Scientist: The target is the ECF RNA polymerase sigma factor SigW, from Bacillota.

Target sequence: MFIYLNMIESEEDKSKFEQIYNTHKQTMFYVANRIIKDQYLAEDIVHQAFLKIIDNLNKINEINCHKTRSFIVIIVQNLSIDFYRKRKREDNISFNEVEFYVEDIKNNEGFMMNEIEEAILKLPINYLTVLKLKFSHGYSYSEIAEILDISEANVRQRISRGKKMLQQIIVREESLTYE

Starting minibinder: NRRPLTPEERREIIESILGQYPPDSEGAREMIAHMRGVLENLSDDNLRILYRISQKGNPSLLMMYFLVNFLADE

This is the structural model for those sequences.
């Protein structure tokens, strides 16, 4: 914990971070380890997540509430997903065709995910991120635009396209029309 | 057009979905409790979708939490 506190200037922010650390560290490790399935890598991901939390302390008003927990969970999920994707590319260094390596690695590594979960995690990160901010955290389009530093029109487009991709993955019998 | 689910069938499906996630941390327990509240008000069609997903291999708690909230918005 000393490493993080040395990065924080105000005593109020140090106390806030310490409360976040003590309250959420176990949940953050749980989240990372469920995706990565490697406790040492999950510890590194949790470390990187705390660095991002320090940069975003002003967005956290209450320490232990649904909104704060959801915000922290999305940070850890995105870091874990980015690492998962990077690991898959590095394992495929002898071939340029990632698709073949991805399937071979899944079948032979013993780290198998639910088929639908795997398909959702293969969505482009731009779509997956806005979908999680919208549906896991309940942010409005304008809030998502502010968080990601992009236009609200871009957010609307990404959500529209992402929802269509997600619905196809879910294999719903009835289509819902958005206007 | 599938027949409506009875309240007993809905309860069995919800417990089948949620029973796959160990309540082994405060974070896990809070997410499970949230999902239970949403599932109890989800349409029969969307509940069937989540059940089918859970039967094809258990998605992570975080993925199920995301899917539950996505389908509730539909």
């Amino acid at each position: 914990m000393f490493i993080y506190l040395n990065m924080i200037e105000s005593e109020e922010d140090k106390s806030k971070f310490e409360q976040i650390y003590n309250t959420h560290k176990q949940t953050m490790f749980y989240v990372a380890n469920r995706i990565i399935k490697d406790q040492y890598l999950a510890e590194d991901i949790v470390h990187q997540a705390f660095l991002k939390i320090i940069d975003n302390l002003n967005k956290i008003n209450e320490i232990n509430c649904h909104k704060t927990r959801s915000f922290i969970v999305i940070i850890v999920q995105n870091l874990s997903i980015d690492f998962y994707r990077k690991r898959k590319r590095e394992d495929n260094i002898s071939f340029n065709e990632v698709e073949f390596y991805v399937e071979d690695i899944k079948n032979n590594e013993g780290f198998m995910m639910n088929e639908i979960e795997e398909a959702i995690l293969k969505l482009p990160i731009n779509y997956l991120t806005v979908l999680k901010l919208k549906f896991s955290h309940g942010y409005s389009y304008s809030e998502i635009a502010e968080i990601l530093d992009i236009s609200e029109a871009n957010v609307r487009q990404r959500i529209s396209r992402g929802k269509k991709m997600l619905q196809q993955i879910i294999v719903r019998e009835e289509s819902l029309t958005y206007e | 057009n599938r027949r409506p689910l009875t309240p007993e069938e809905r309860r069995e499906i919800i417990e089948s979905i949620l029973g796959q996630y160990p309540p082994d941390s405060e974070g896990a327990r809070e997410m499970i409790a949230h999902m239970r509240g949403v599932l109890e008000n989800l349409s029969d069609d969307n509940l069937r979708i989540l059940y089918r997903i859970s039967q094809k291999g258990n998605p992570s708690l975080l993925m199920m939490y995301f899917l539950v909230n996505f389908l509730a918005d539909e």

Colleague: All structures and binding outcomes here are computed, and none has been measured.

Scientist: What does N69F do to the binder?

Colleague: Predicted binding is weaker. N69, in binder helix 4, hydrogen-bonds to the backbone of target F135. A phenylalanine side chain cannot make that bond, which may explain the loss, though the candidate cannot be placed reliably on the target. The starting design remains the baseline.

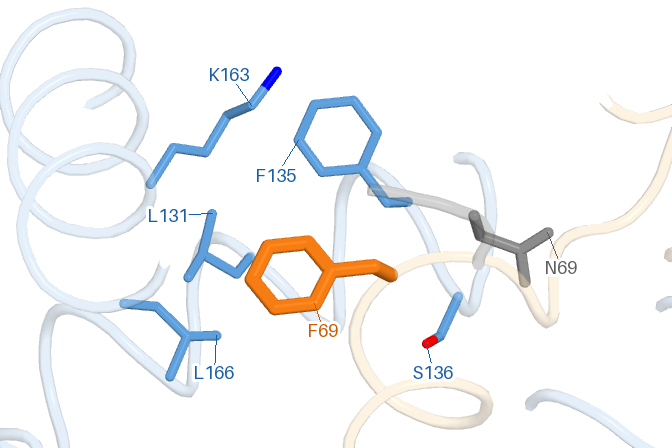
N69F near target F135 and S136, with the old side chain gray, the new one orange and target residues blue. In every panel, a dashed line is a polar contact in that particular model; the text counts only contacts that most of the models share.

Scientist: How about D73L together with E74Y?

Colleague: Predicted affinity decreases. In the baseline, binder D73 rests against target F135, and binder E74 hydrogen-bonds to target Q167. More hydrophobic side chains may suit this partly polar patch poorly, but their contacts are uncertain and their effects cannot be separated.

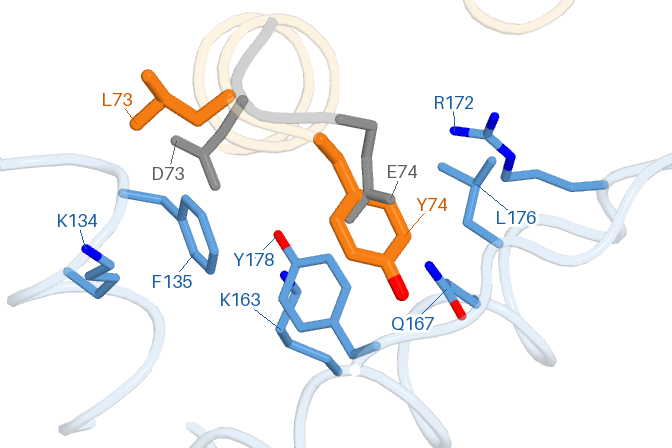
D73L and E74Y with target F135, K163 and Q167.

Scientist: And K56I with F70M?

Colleague: That pair is computed to be unfavorable. Binder K56, in helix 3, only grazes target N114, whereas binder F70 nestles among target F135, K163, L166, Q167 and I170. Losing the ring is a plausible cause, but neither substitution is tested alone, and no dependable bound arrangement emerges.

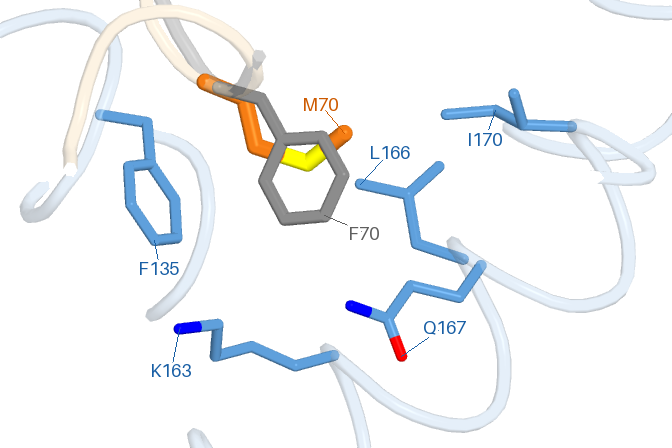
F70M among target F135, K163, L166, Q167 and I170.

Scientist: What happens with N1S and E74Q?

Colleague: Predicted binding is much stronger, and both enter the baseline. Binder position 1 has no steady target contact before or after, and Q74 keeps the hydrogen bond to target Q167. The binder shifts, bringing its I49 against target I170 and taking its L62 off target V31. Removing a negative charge might help, but the contacts at the substituted positions do not explain the gain, and neither change can take sole credit.

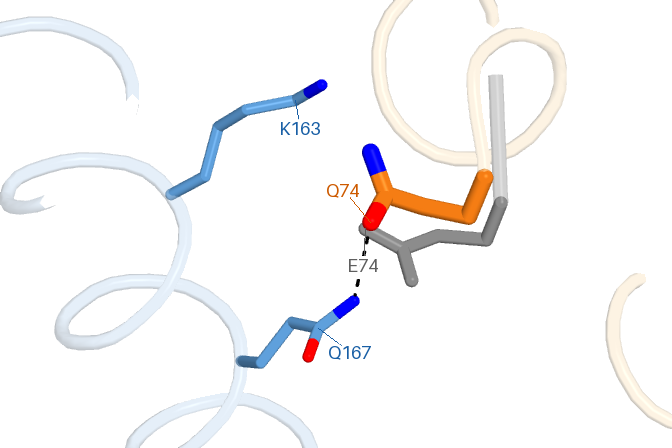
E74Q beside target K163 and Q167.

Scientist: What about R52Y plus S60Y?

Colleague: Predicted affinity decreases sharply. Binder R52, in helix 3, only brushes target E174 and T177, while S60, in the loop before helix 4, hydrogen-bonds to target E117. A bulky ring could disrupt that bond, although the modelled complex is too uncertain to blame either tyrosine.

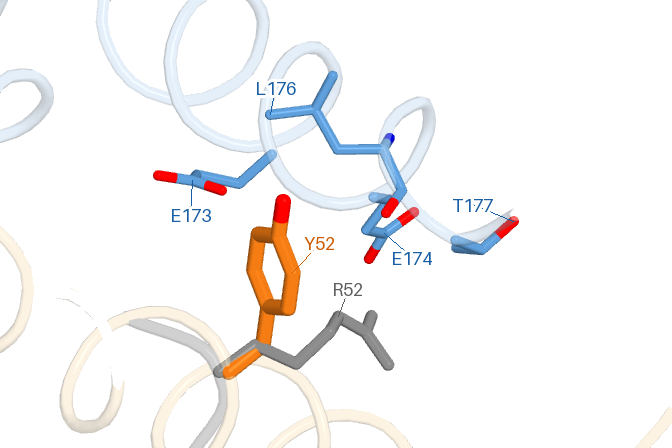
R52Y near target E173, E174 and T177.

Scientist: And S60L on its own?

Colleague: It is predicted to bind far more weakly, with no reliable placement. Leucine has no hydroxyl to offer target E117. Since the candidate carrying tyrosine here also fares badly, I infer that this loop position needs a side chain that is both small and polar.

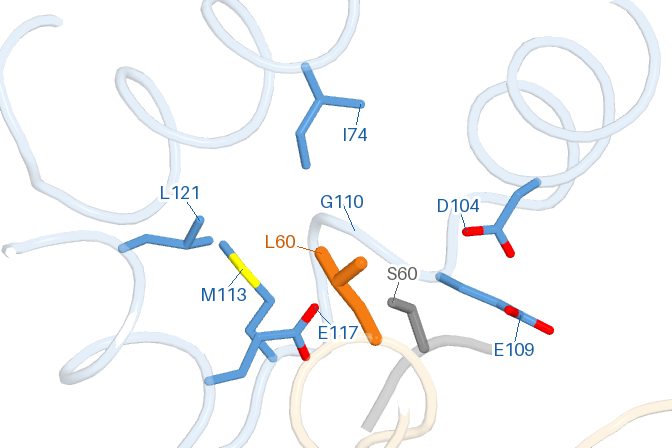
S60L with target M113, E117 and L121.

Scientist: How do K56H and D73Q fare together?

Colleague: Predicted binding is essentially unchanged, so neither is kept. In the current baseline, binder K56 forms a salt bridge with target E173, and binder D73 with target K163. H56 hydrogen-bonds to E173 instead, while Q73 loses its bridge but still lies against target F135. These contacts may be enough to compensate.

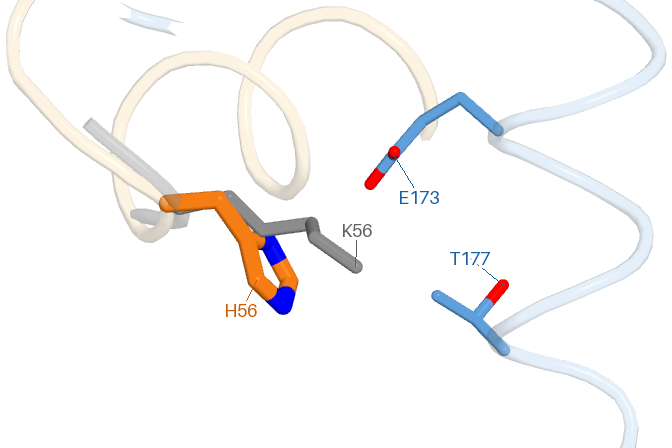
K56H beside target E173 and T177.

Scientist: What does F70Y do?

Colleague: It is computed to be strongly unfavorable. Binder F70 sits against target F135, L166 and I170, as well as K163 and Q167. Tyrosine adds only a hydroxyl, which may crowd this largely nonpolar site or be costly to remove from water. That is an inference, since the new ring's position is unresolved.

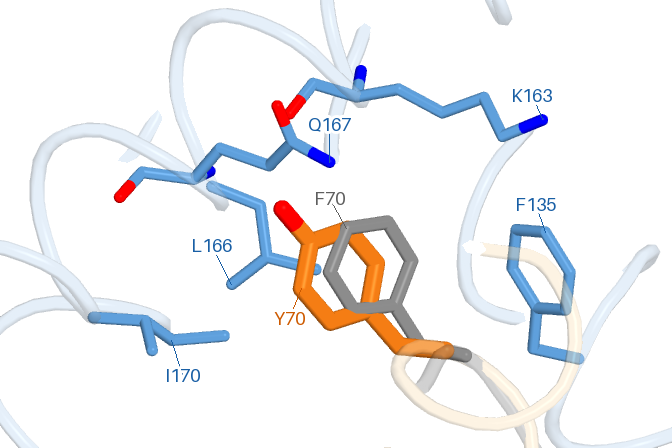
F70Y among target F135, K163, L166, Q167 and I170.

Scientist: And L62E, in helix 4?

Colleague: Predicted affinity increases, and E62 joins the baseline. The leucine only skims target D104 and S136, whereas glutamate lies against target R34. An acidic side chain plausibly suits that positive neighbor, although the modelled contact is packing rather than a salt bridge.

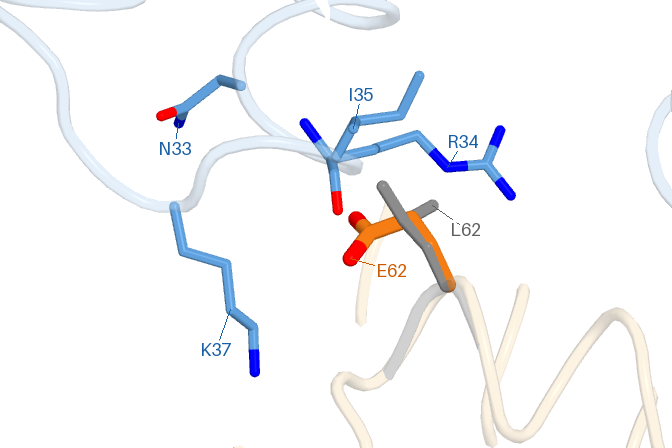
L62E near target N33, R34 and K37.

Scientist: What comes of G27E?

Colleague: This candidate is predicted to bind more tightly and becomes the baseline. G27, in binder helix 2, makes no lasting target contact. Glutamate reaches target C65 and H66 and hydrogen-bonds to the backbone of H66 and K67, probably adding an anchor. Elsewhere, binder R52 gains a salt bridge with target E174, and binder E62 settles against target H66.

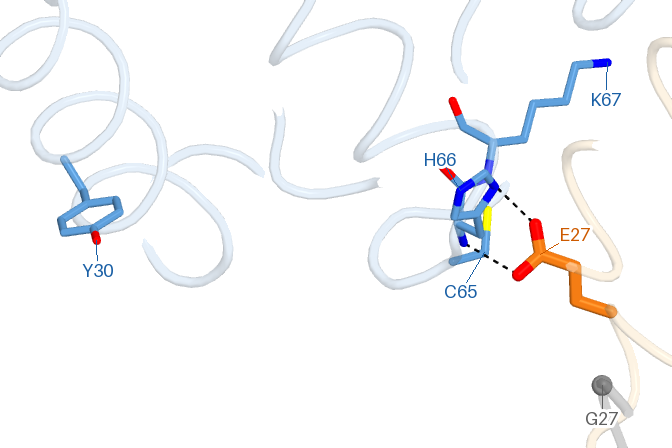
G27E with target C65, H66 and K67.

Scientist: How does M63R compare?

Colleague: Predicted binding is much weaker. M63, in binder helix 4, fits against target E117, I120 and L121, and arginine retains only I120. Binder P59 also loses contact with target N114, and binder Q74 its bond to target Q167. Despite a new salt bridge from binder R2 to target E174, putting charge into this mostly hydrophobic patch appears costly.

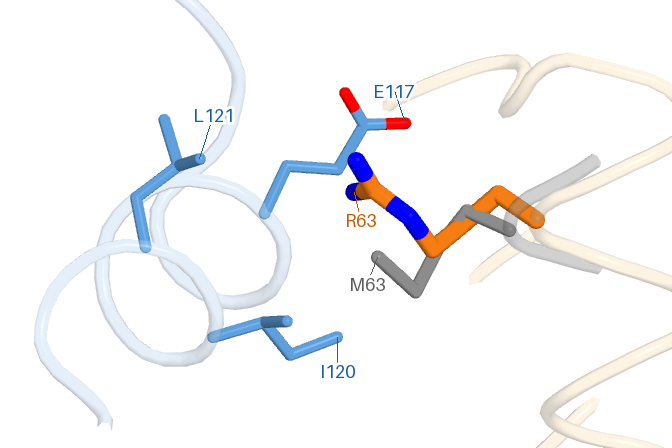
M63R beside target E117, I120 and L121.

Scientist: What about K56F?

Colleague: Predicted affinity decreases. Binder K56 makes a salt bridge with target E173 and hydrogen-bonds to its backbone, while phenylalanine merely grazes target M113. Salt bridges appear elsewhere, but binder E27 loses its contacts with target C65 and K67, and binder I53 its backbone bond to target N114. Given that histidine is tolerated alongside D73Q, a polar partner for E173 may be what matters.

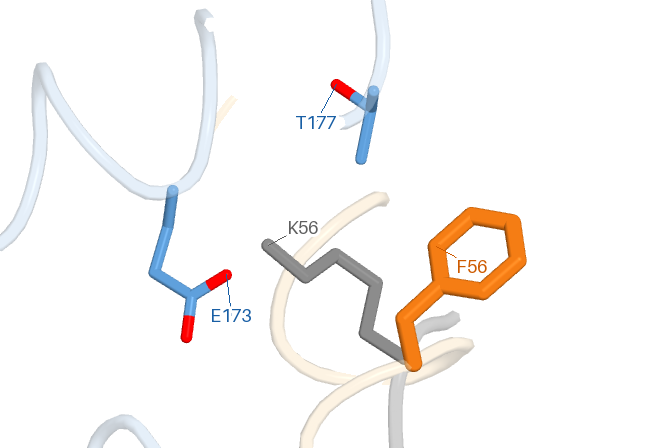
K56F near target E173 and T177.

Scientist: And E27D?

Colleague: The substitution is computed to be unfavorable. Aspartate keeps the charge but hardly reaches target H66, giving up the packing on C65 and the backbone bonds to H66 and K67. Glutamate's extra methylene seems to supply the necessary reach.

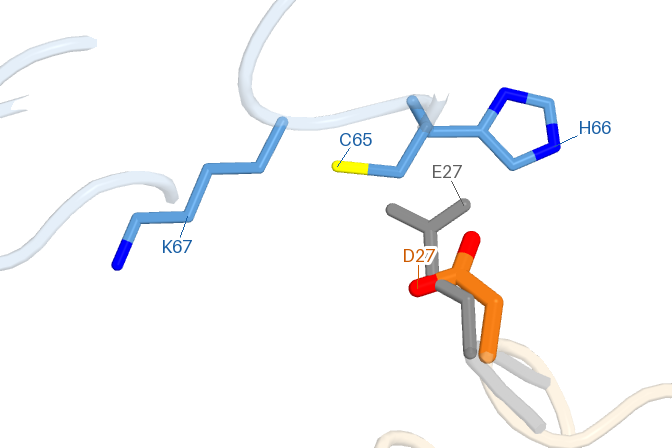
E27D with target C65, H66 and K67.

Scientist: What is the effect of E62N?

Colleague: It is predicted to bind more weakly. Binder E62 rests on target H66, while asparagine only brushes H66 and S136. The hydrogen bonds from binder E27 to target K67 and from binder Q74 to target Q167 also disappear. Glutamate outperforms both leucine and asparagine, so length, charge or both may matter.

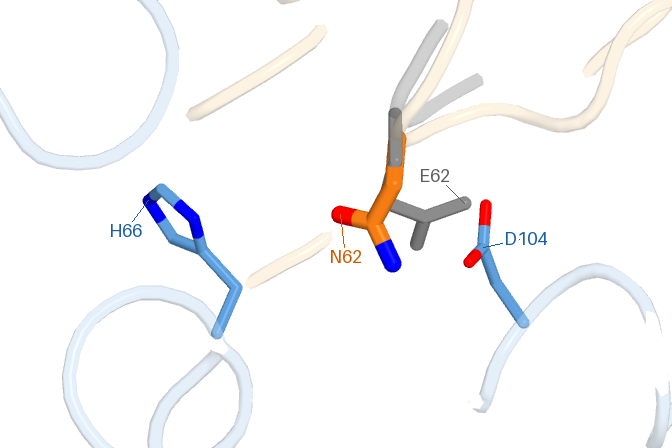
E62N near target H66 and D104.

Scientist: How about I53V with F66Y?

Colleague: Predicted affinity decreases greatly. Binder V53 still touches target I116 but lacks the backbone bond to N114. Binder Y66 keeps the ring's contacts with target L131, K132, F135 and L166 and adds I120. However, binder S60 loses its backbone bond to target E117, and binder M63 leaves target L121. Either the smaller valine or the added hydroxyl could unsettle the fit.

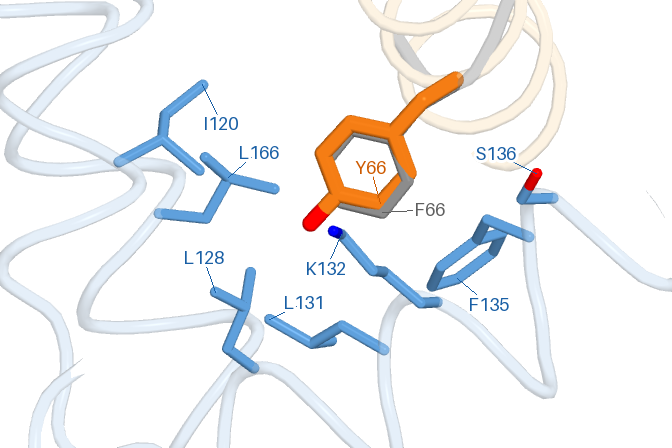
F66Y among target I120, L131, K132, F135 and L166.

Scientist: Which candidate is best overall?

Colleague: The one carrying N1S, G27E, L62E and E74Q. Its predicted binding is much stronger than the starting design's, and its interface is modelled with confidence.

Final sequence: SRRPLTPEERREIIESILGQYPPDSEEAREMIAHMRGVLENLSDDNLRILYRISQKGNPSLEMMYFLVNFLADQ

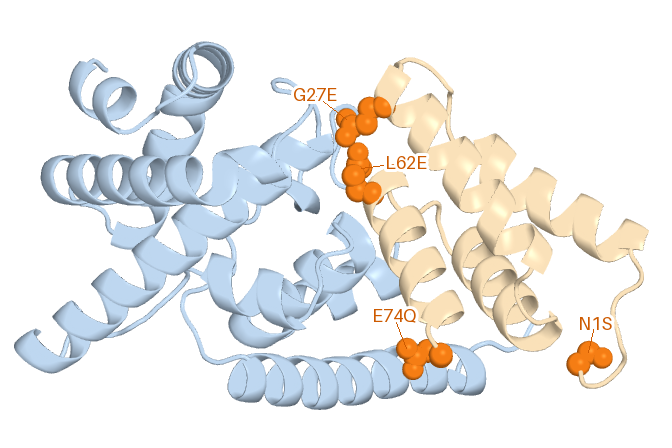
The whole final complex, with the target pale blue, the binder pale orange and side chains that differ from the start as orange spheres.

Scientist: So what does SigW want from a binder?

Colleague: The predictions favor a nonpolar face on helix 4, with binder M63 and L67 against target I120, and binder F66 and F70 around target F135 and L166. Around that core, they favor polar side chains of suitable length: a small S60 for target E117, N69 for the backbone of target F135, and glutamates at 27 and 62 for the region around target H66. Binder K56 supplies a polar partner for target E173, and Q74, favored together with S1, supplies one for target Q167.

They argue against arginine at binder position 63, a ring hydroxyl at 70, bulk at 60, phenylalanine at 56 or 69, and shorter side chains at 27 or 62.